Scientist: The target is from a Pseudomonadota IS110 family transposase: MQVLYPRCAGLDVHKDTIVACVRCVSAPTHQEVRSFESTTGGLLALADWLAAHACTHVAMEATGIYWKPVWHILE

The starting binder is a nanobody: QVQLQESGGGLVQAGGSLRLSCAASGRLSSINLVGWYRQAPGKERELVATIIKNGNTYYADSVRGRFTIARDNAKNTVYLQMNSLNPEDTAVYYCNALKIDEEILMIFLYWGQGTQVTVSS

Predicted starting complex, target first:
Amino acid sequence: MQVLYPRCAGLDVHKDTIVACVRCVSAPTHQEVRSFESTTGGLLALADWLAAHACTHVAMEATGIYWKPVWHILE
Amino acid sequence: QVQLQESGGGLVQAGGSLRLSCAASGRLSSINLVGWYRQAPGKERELVATIIKNGNTYYADSVRGRFTIARDNAKNTVYLQMNSLNPEDTAVYYCNALKIDEEILMIFLYWGQGTQVTVSS
Repeated sequence: MQVLYPRCAGLDVHKDTIVACVRCVSAPTHQEVRSFESTTGGLLALADWLAAHACTHVAMEATGIYWKPVWHILE
Repeated sequence: QVQLQESGGGLVQAGGSLRLSCAASGRLSSINLVGWYRQAPGKERELVATIIKNGNTYYADSVRGRFTIARDNAKNTVYLQMNSLNPEDTAVYYCNALKIDEEILMIFLYWGQGTQVTVSS
């Protein structure tokens, strides 16, 4: 089943960086890419950026073990 | 699914104080990050304060020392205490929650409907 959201994002989480892509389905469709550090400050900036783009659903890429320790910072 | 409801806004004179509340319908203890945002007429929405799950807090420079964010997990509520208010603080204030679901590798963001704060000179 495919769910379509007008404001969504994908995250590619690496050891030291997170590459985020936000896609807004409008006329014209807008897409924006930005990198953030895998630190507390970087994660807070990422959260703010996602909120500023009114994202509701964000998928994380499951490309290894880095997303767990990075997001553990917010615990 | 988390639903957020802001309250506590109103009209206040410059120099006054207000406390905003953000009540969560789900378990607040499962939320990784709660932020307060504000949007003044004709301006973009801006982050005011953030509290993360471990209790650490962060503030925009414009409100540091005047505003305090706090979380009460037993009441499922996040508060924003606003002191020494000035007319530039006039805005609609929104709370936002970020929840990480590790089982499905998703992050969800939830918004409240907002509460109006008006500071008269």

Numbering runs sequentially along each chain. Where do they meet?

Colleague: The nanobody's CDR3 pairs backbone to backbone with the target's T56 to M60 stretch and reaches its helical W67 and W71. CDR2 and the framework cover the target helix bearing L44, D48 and A51, and CDR2 also meets the target's terminal L74 and E75. All structures and binding effects here are computed, not measured.

Scientist: With that design as the reference, what do N54->K in CDR2 and M106->S and F108->Q in CDR3 do?

Colleague: They are predicted to be damaging. N54 lies against target E75, M106 along target H57 to A59, and F108 against target H57. The mutant has no reliable pose, so lost hydrophobic cover on the strand is only a possible cause.

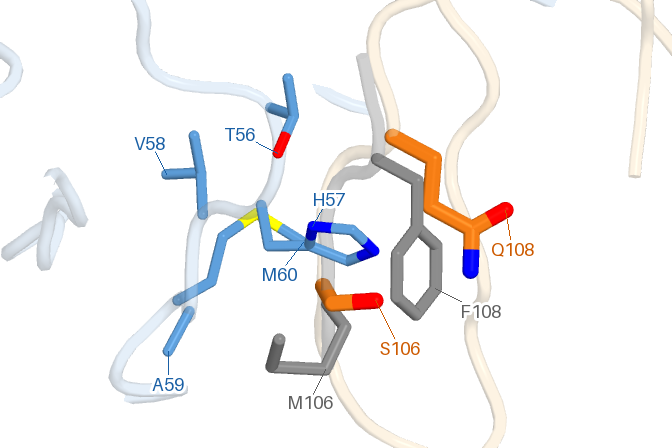
M106->S and F108->Q beside target T56 to M60, with old side chains gray, new ones orange and target residues blue. In every panel, a dashed line is a polar contact in that particular model; the discussion ignores those that don't recur across predictions.

Scientist: What about F108->Y alone?

Colleague: That is predicted to be tolerated, with no real change. Either ring rests against target H57, so the hydroxyl seems to add little. The reference stays.

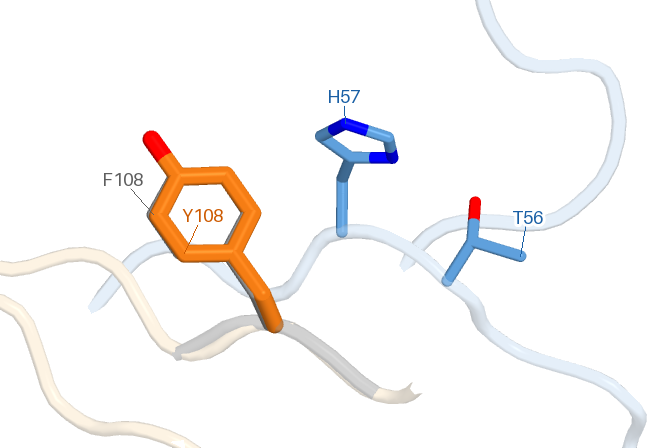
F108->Y near target T56 and H57.

Scientist: And L105->F with L109->F, both in CDR3?

Colleague: The prediction is that they are damaging. Both keep their backbone hydrogen bonds, and F105 adds packing against target M60. F109, however, trades target A51 and C55 for T56 and V58, while binder L98 loses target A47. The rings may crowd the loop, though neither can be singled out.

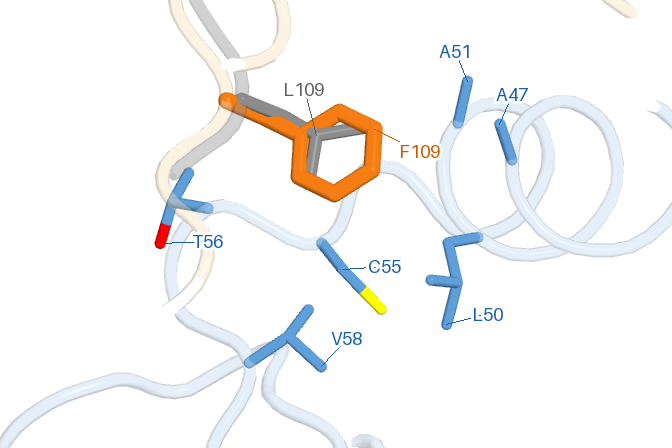
L109->F among target L50, A51, C55, T56 and V58.

Scientist: Suppose we combine Y58->R in CDR2 with L105->Q and I107->P.

Colleague: That is predicted to be severely damaging, and no dependable pose emerges. In the reference, Y58 touches target L44, L105 touches target A62 and W67, and I107 sits among target V58, M60 and W71. I107 also hydrogen-bonds to that valine's backbone. Proline lacks an amide hydrogen and could break this pairing, but its share is unresolved.

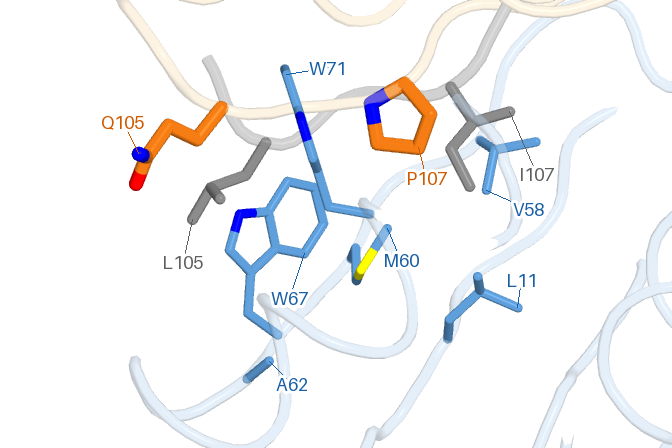
I107->P and L105->Q near target V58, M60, W67 and W71.

Scientist: How does N32->R in CDR1 fare with M106->F?

Colleague: This pair comes out as damaging in the predictions. N32 only grazes target L74 and E75, whereas arginine forms a salt bridge with E75. F106 keeps methionine's partners, but binder L98 loses target A47. A new salt bridge evidently doesn't guarantee a better mutant.

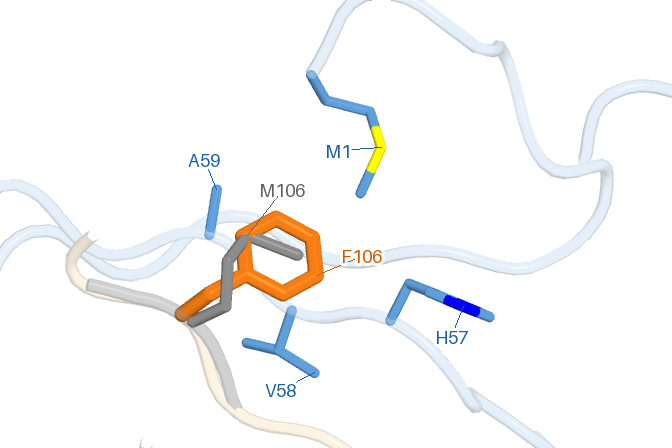
M106->F beside target H57, V58 and A59.

Scientist: What happens with L98->F and L105->P in CDR3?

Colleague: They are predicted to be advantageous, and both enter the reference. F98 keeps target A47 and also reaches W71. P105 retains the backbone bond to target M60, plausibly through its carbonyl, and packs against M60 and W67. Binder L33 gains target L74, and binder E102 leaves target W67 and the like-charged E75. Better packing, a stiffer loop or less repulsion could each contribute.

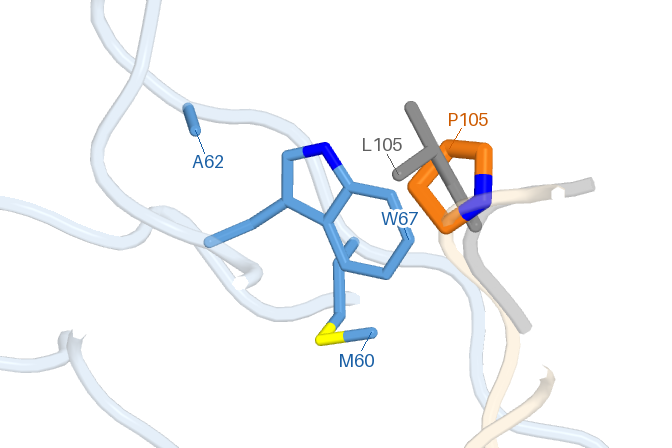
L105->P near target M60, A62 and W67.

Scientist: Then what does P105->G do?

Colleague: Glycine is predicted to be strongly damaging. The backbone bond survives, but packing against target M60 and W67 vanishes, and binder E102 returns close to target E75. This suggests the position needs a side chain, and perhaps rigidity, beyond its hydrogen bond.

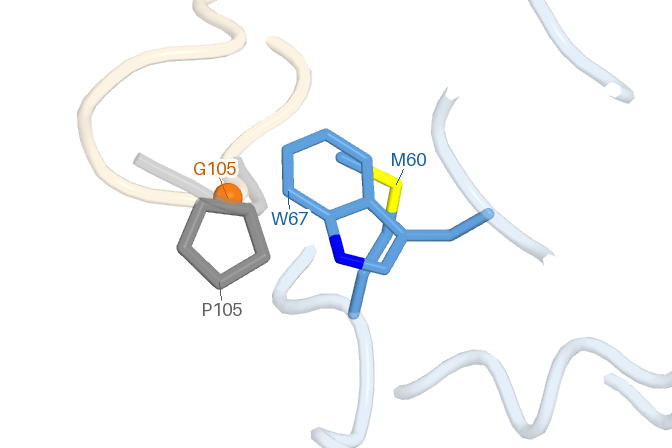
P105->G beside target M60 and W67.

Scientist: And I100->V, also in CDR3?

Colleague: It is predicted to be advantageous, so V100 joins the reference. Valine still meets target W71, and binder K53 gains a salt bridge with target E75. Removing a methyl group may let the loops settle more closely.

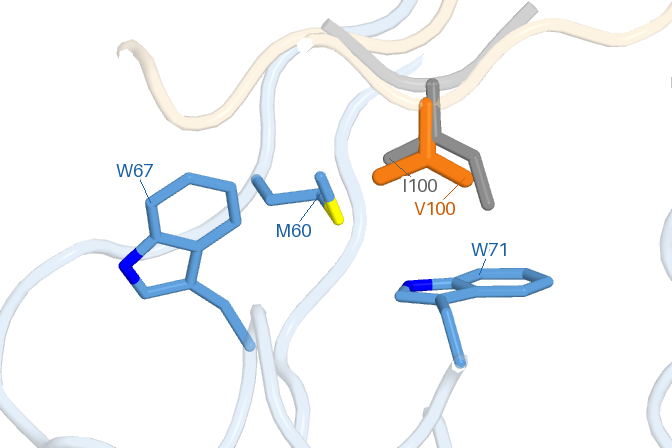
I100->V near target M60, W67 and W71.

Scientist: What comes of T50->L in CDR2?

Colleague: The predicted effect is neutral, and T50 stays. Both side chains merely brush target L44, so the added hydrophobic surface seems to go unused. Binder Y37 and L47 lose their contacts with target D48, at no apparent net cost.

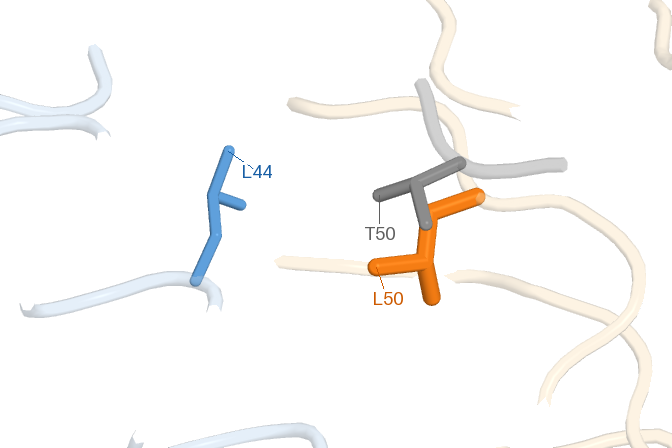
T50->L beside target L44.

Scientist: How about T50->I and N54->Q, with D101->Y in CDR3?

Colleague: Together they are predicted to be very damaging. Originally N54 leans on target E75, while T50 and D101 scarcely reach target L44 and W67, respectively. The mutant's placement is too uncertain for contacts to explain the loss.

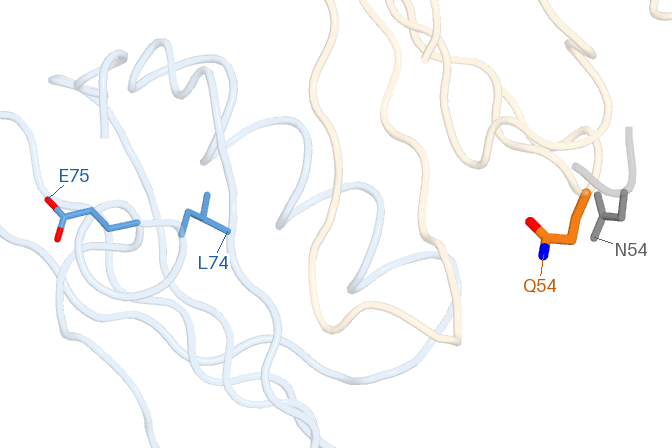
N54->Q near target L74 and E75.

Scientist: What does L109->W do by itself?

Colleague: Tryptophan is predicted to be severely damaging. Leucine fits against target L50 and A51 while its backbone bonds to target T56. No trustworthy pose remains, but I infer that the indole is too large for this space between helix and strand.

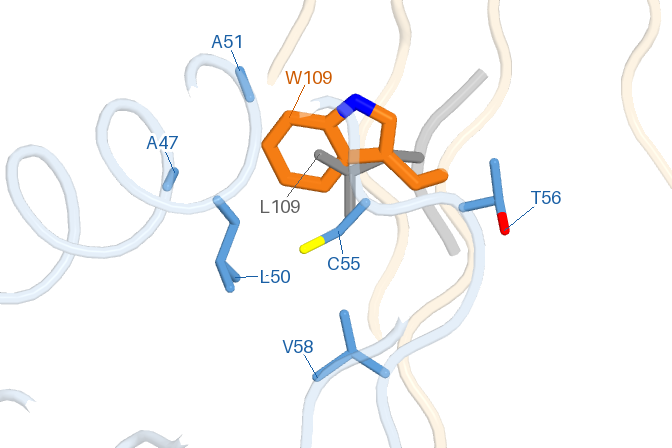
L109->W among target L50, A51, C55, T56 and V58.

Scientist: And K53->W in CDR2 with F98->E?

Colleague: The predictions mark these as highly damaging, with no well-defined pose. Tryptophan cannot replace K53's salt bridge to target E75. Glutamate would put a charge where F98 covers target A47 and W71, near the acidic target D48. Either could be responsible.

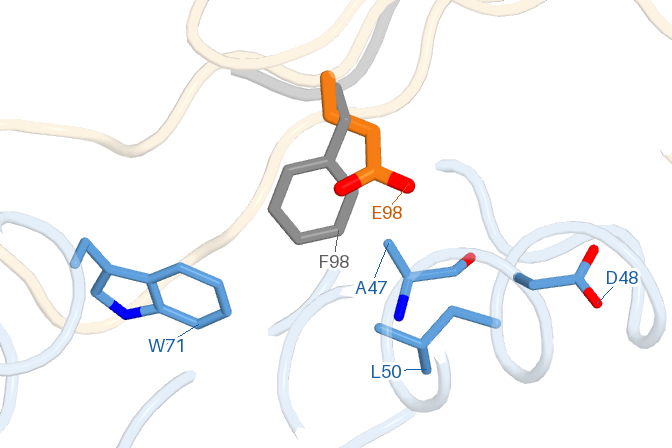
F98->E laid onto the earlier design's pose, near target A47, D48, L50 and W71.

Scientist: What about I52->V in CDR2 with F108->L?

Colleague: This mutant is predicted to be damaging. I52 contacts target L74, which the shorter valine hardly reaches. L108 still meets target H57, but binder M106 loses target A59. Smaller side chains may leave the interface looser.

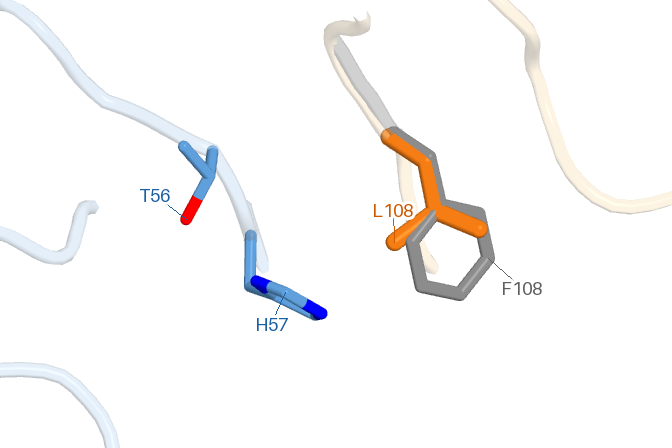
F108->L near target T56 and H57.

Scientist: Take L33->M in CDR1 with M106->Y.

Colleague: A strongly damaging effect is predicted. M33 keeps target L74 and adds A47, Y106 keeps target H57 to A59, and binder L109 gains target C55 and T56. Binder K53 loses its salt bridge, but the contacts don't explain so large a drop.

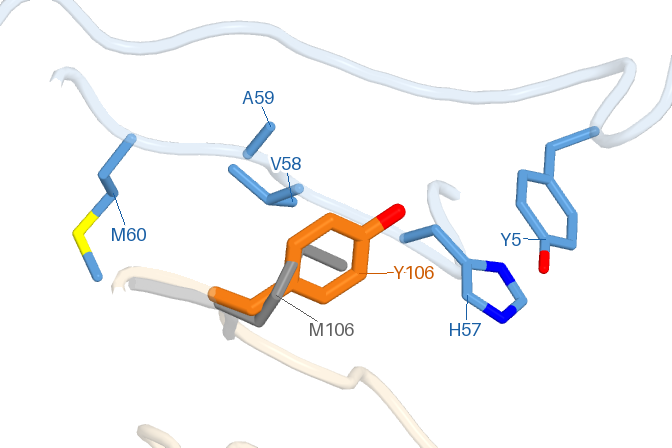
M106->Y beside target Y5 and H57 to M60.

Scientist: How do V34->T in CDR1 and I52->F fare?

Colleague: They are predicted to be damaging. Position 34 has no lasting target contact either way, and F52 extends from target L74 to L44. Binder L109 and W111 gain contacts, but binder Y37 loses its hydrogen bond to target D48, and binder K53 its salt bridge to target E75. Those polar losses may outweigh the packing.

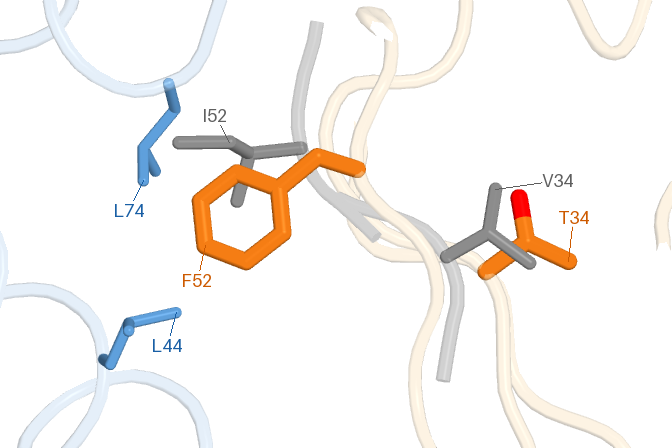
I52->F and V34->T, with target L44 and L74.

Scientist: What if L33->S comes with N54->S?

Colleague: That is predicted to be very damaging. S33 gives up target L74, S54 only skims target L74 and E75, and binder M106 loses target H57. Binder L109 and W111 pick up target C55, which apparently can't offset the thinner cover on the target's tail.

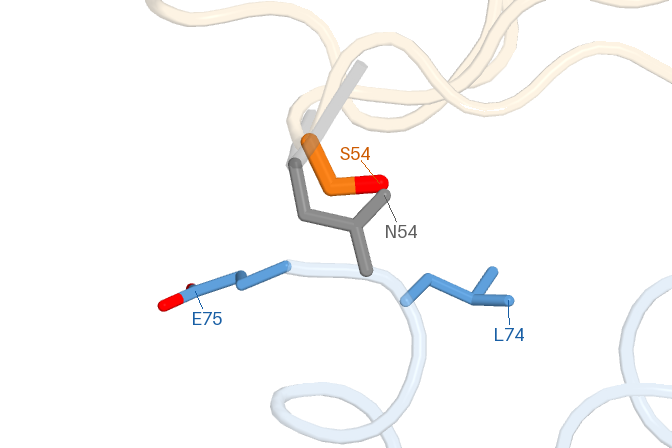
N54->S near target L74 and E75.

Scientist: And D101->G alone?

Colleague: It is predicted to be damaging. Both residues make only glancing contact with target W67, so contacts offer no explanation. Glycine might make CDR3 too flexible.

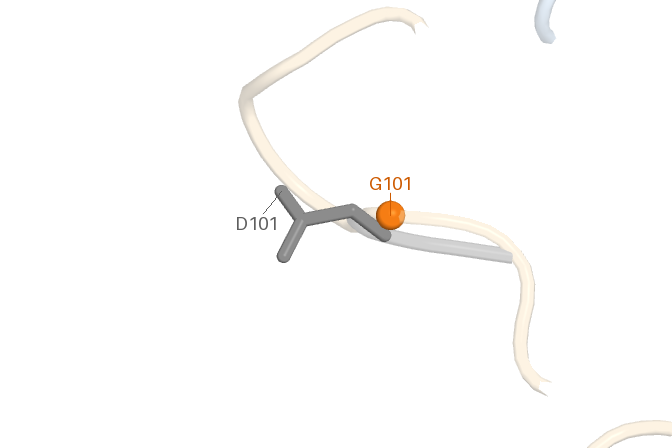
D101->G, with no target residue close enough to be drawn.

Scientist: What about V34->T, I52->F and Y58->R together?

Colleague: This combination is predicted to be advantageous, and all three enter the reference. T34 stays off the target, and F52 spans target L44 and L74. R58 keeps tyrosine's contact with target L44 and adds a salt bridge to D48. Binder E44 and R45 gain target A52 and A54, respectively, though binder K53 loses its salt bridge and binder L33 leaves target L74.

The other two mutations are predicted to be damaging without Y58->R, so arginine makes the difference here, probably through its charge. Its earlier appearance alongside L105->Q and I107->P concealed that potential.

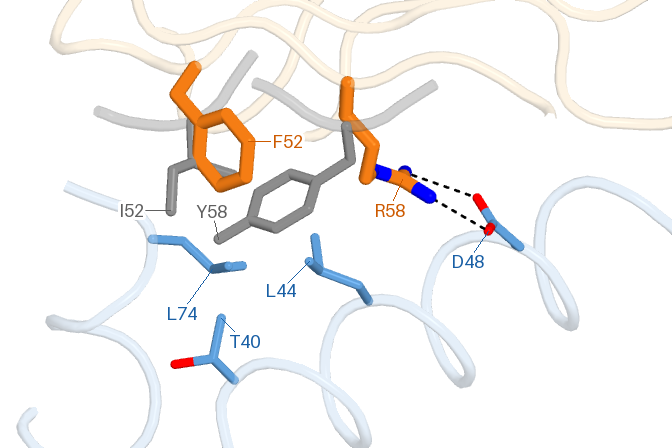
Y58->R and I52->F near target T40, L44, D48 and L74.

Scientist: What follows from V100->I with L109->F?

Colleague: The pair is predicted to be damaging. I100 still meets target W71, and F109 adds target C55 and V58, but binder L33 loses target L44 and binder K53 loses target E75. Extra bulk may shift the nanobody, consistent with earlier results at both positions.

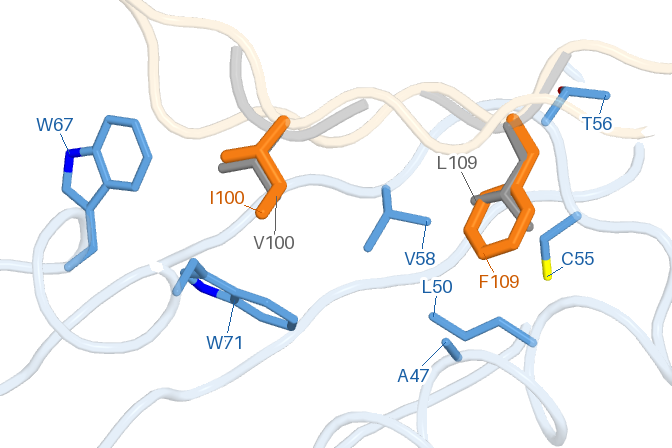
L109->F and V100->I near target L50, T56, V58, W67 and W71.

Scientist: Which design is best overall?

Colleague: The reference carrying V34->T, I52->F, Y58->R, L98->F, I100->V and L105->P. It is predicted to bind far better than the start, with a confidently modelled interface.

Its sequence is: QVQLQESGGGLVQAGGSLRLSCAASGRLSSINLTGWYRQAPGKERELVATIFKNGNTRYADSVRGRFTIARDNAKNTVYLQMNSLNPEDTAVYYCNAFKVDEEIPMIFLYWGQGTQVTVSS

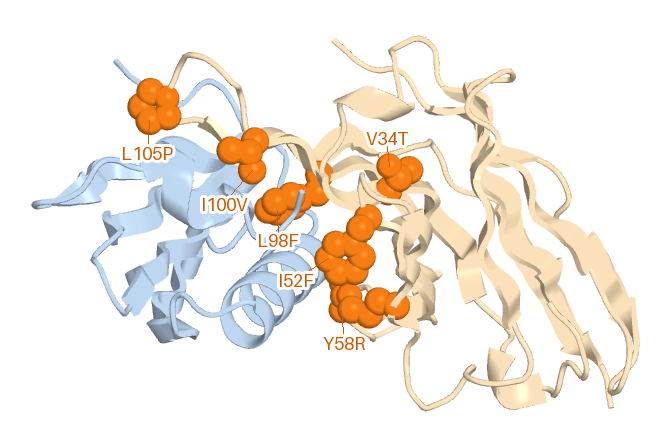
The final complex, with the target pale blue, the binder pale orange and side chains that differ from the start as orange spheres.

Scientist: So what does this target want from a binder?

Colleague: The predictions favor a CDR3 whose positions 105, 107 and 109 pair with the backbone of target M60, V58 and T56. They favor nonpolar side chains that fit: binder F98 and V100 against target W71, P105 against target W67, I107 against the strand, and L109 against target L50 and A51. Along target H57 to A59, methionine at binder position 106 goes unbeaten, and phenylalanine or tyrosine suits 108.

Outside CDR3, they favor binder R58 and Y37 as polar partners for target D48, F52 across target L44 and L74 when R58 accompanies it, and K53 and N54 beside target E75.

They disfavor glycine at binder positions 101 and 105, extra bulk at 100, and aromatic rings at 109. With less certainty, since the mutations come in groups, they also disfavor rings at 106, proline at 107, an acid at 98, and serine at 33 or 54.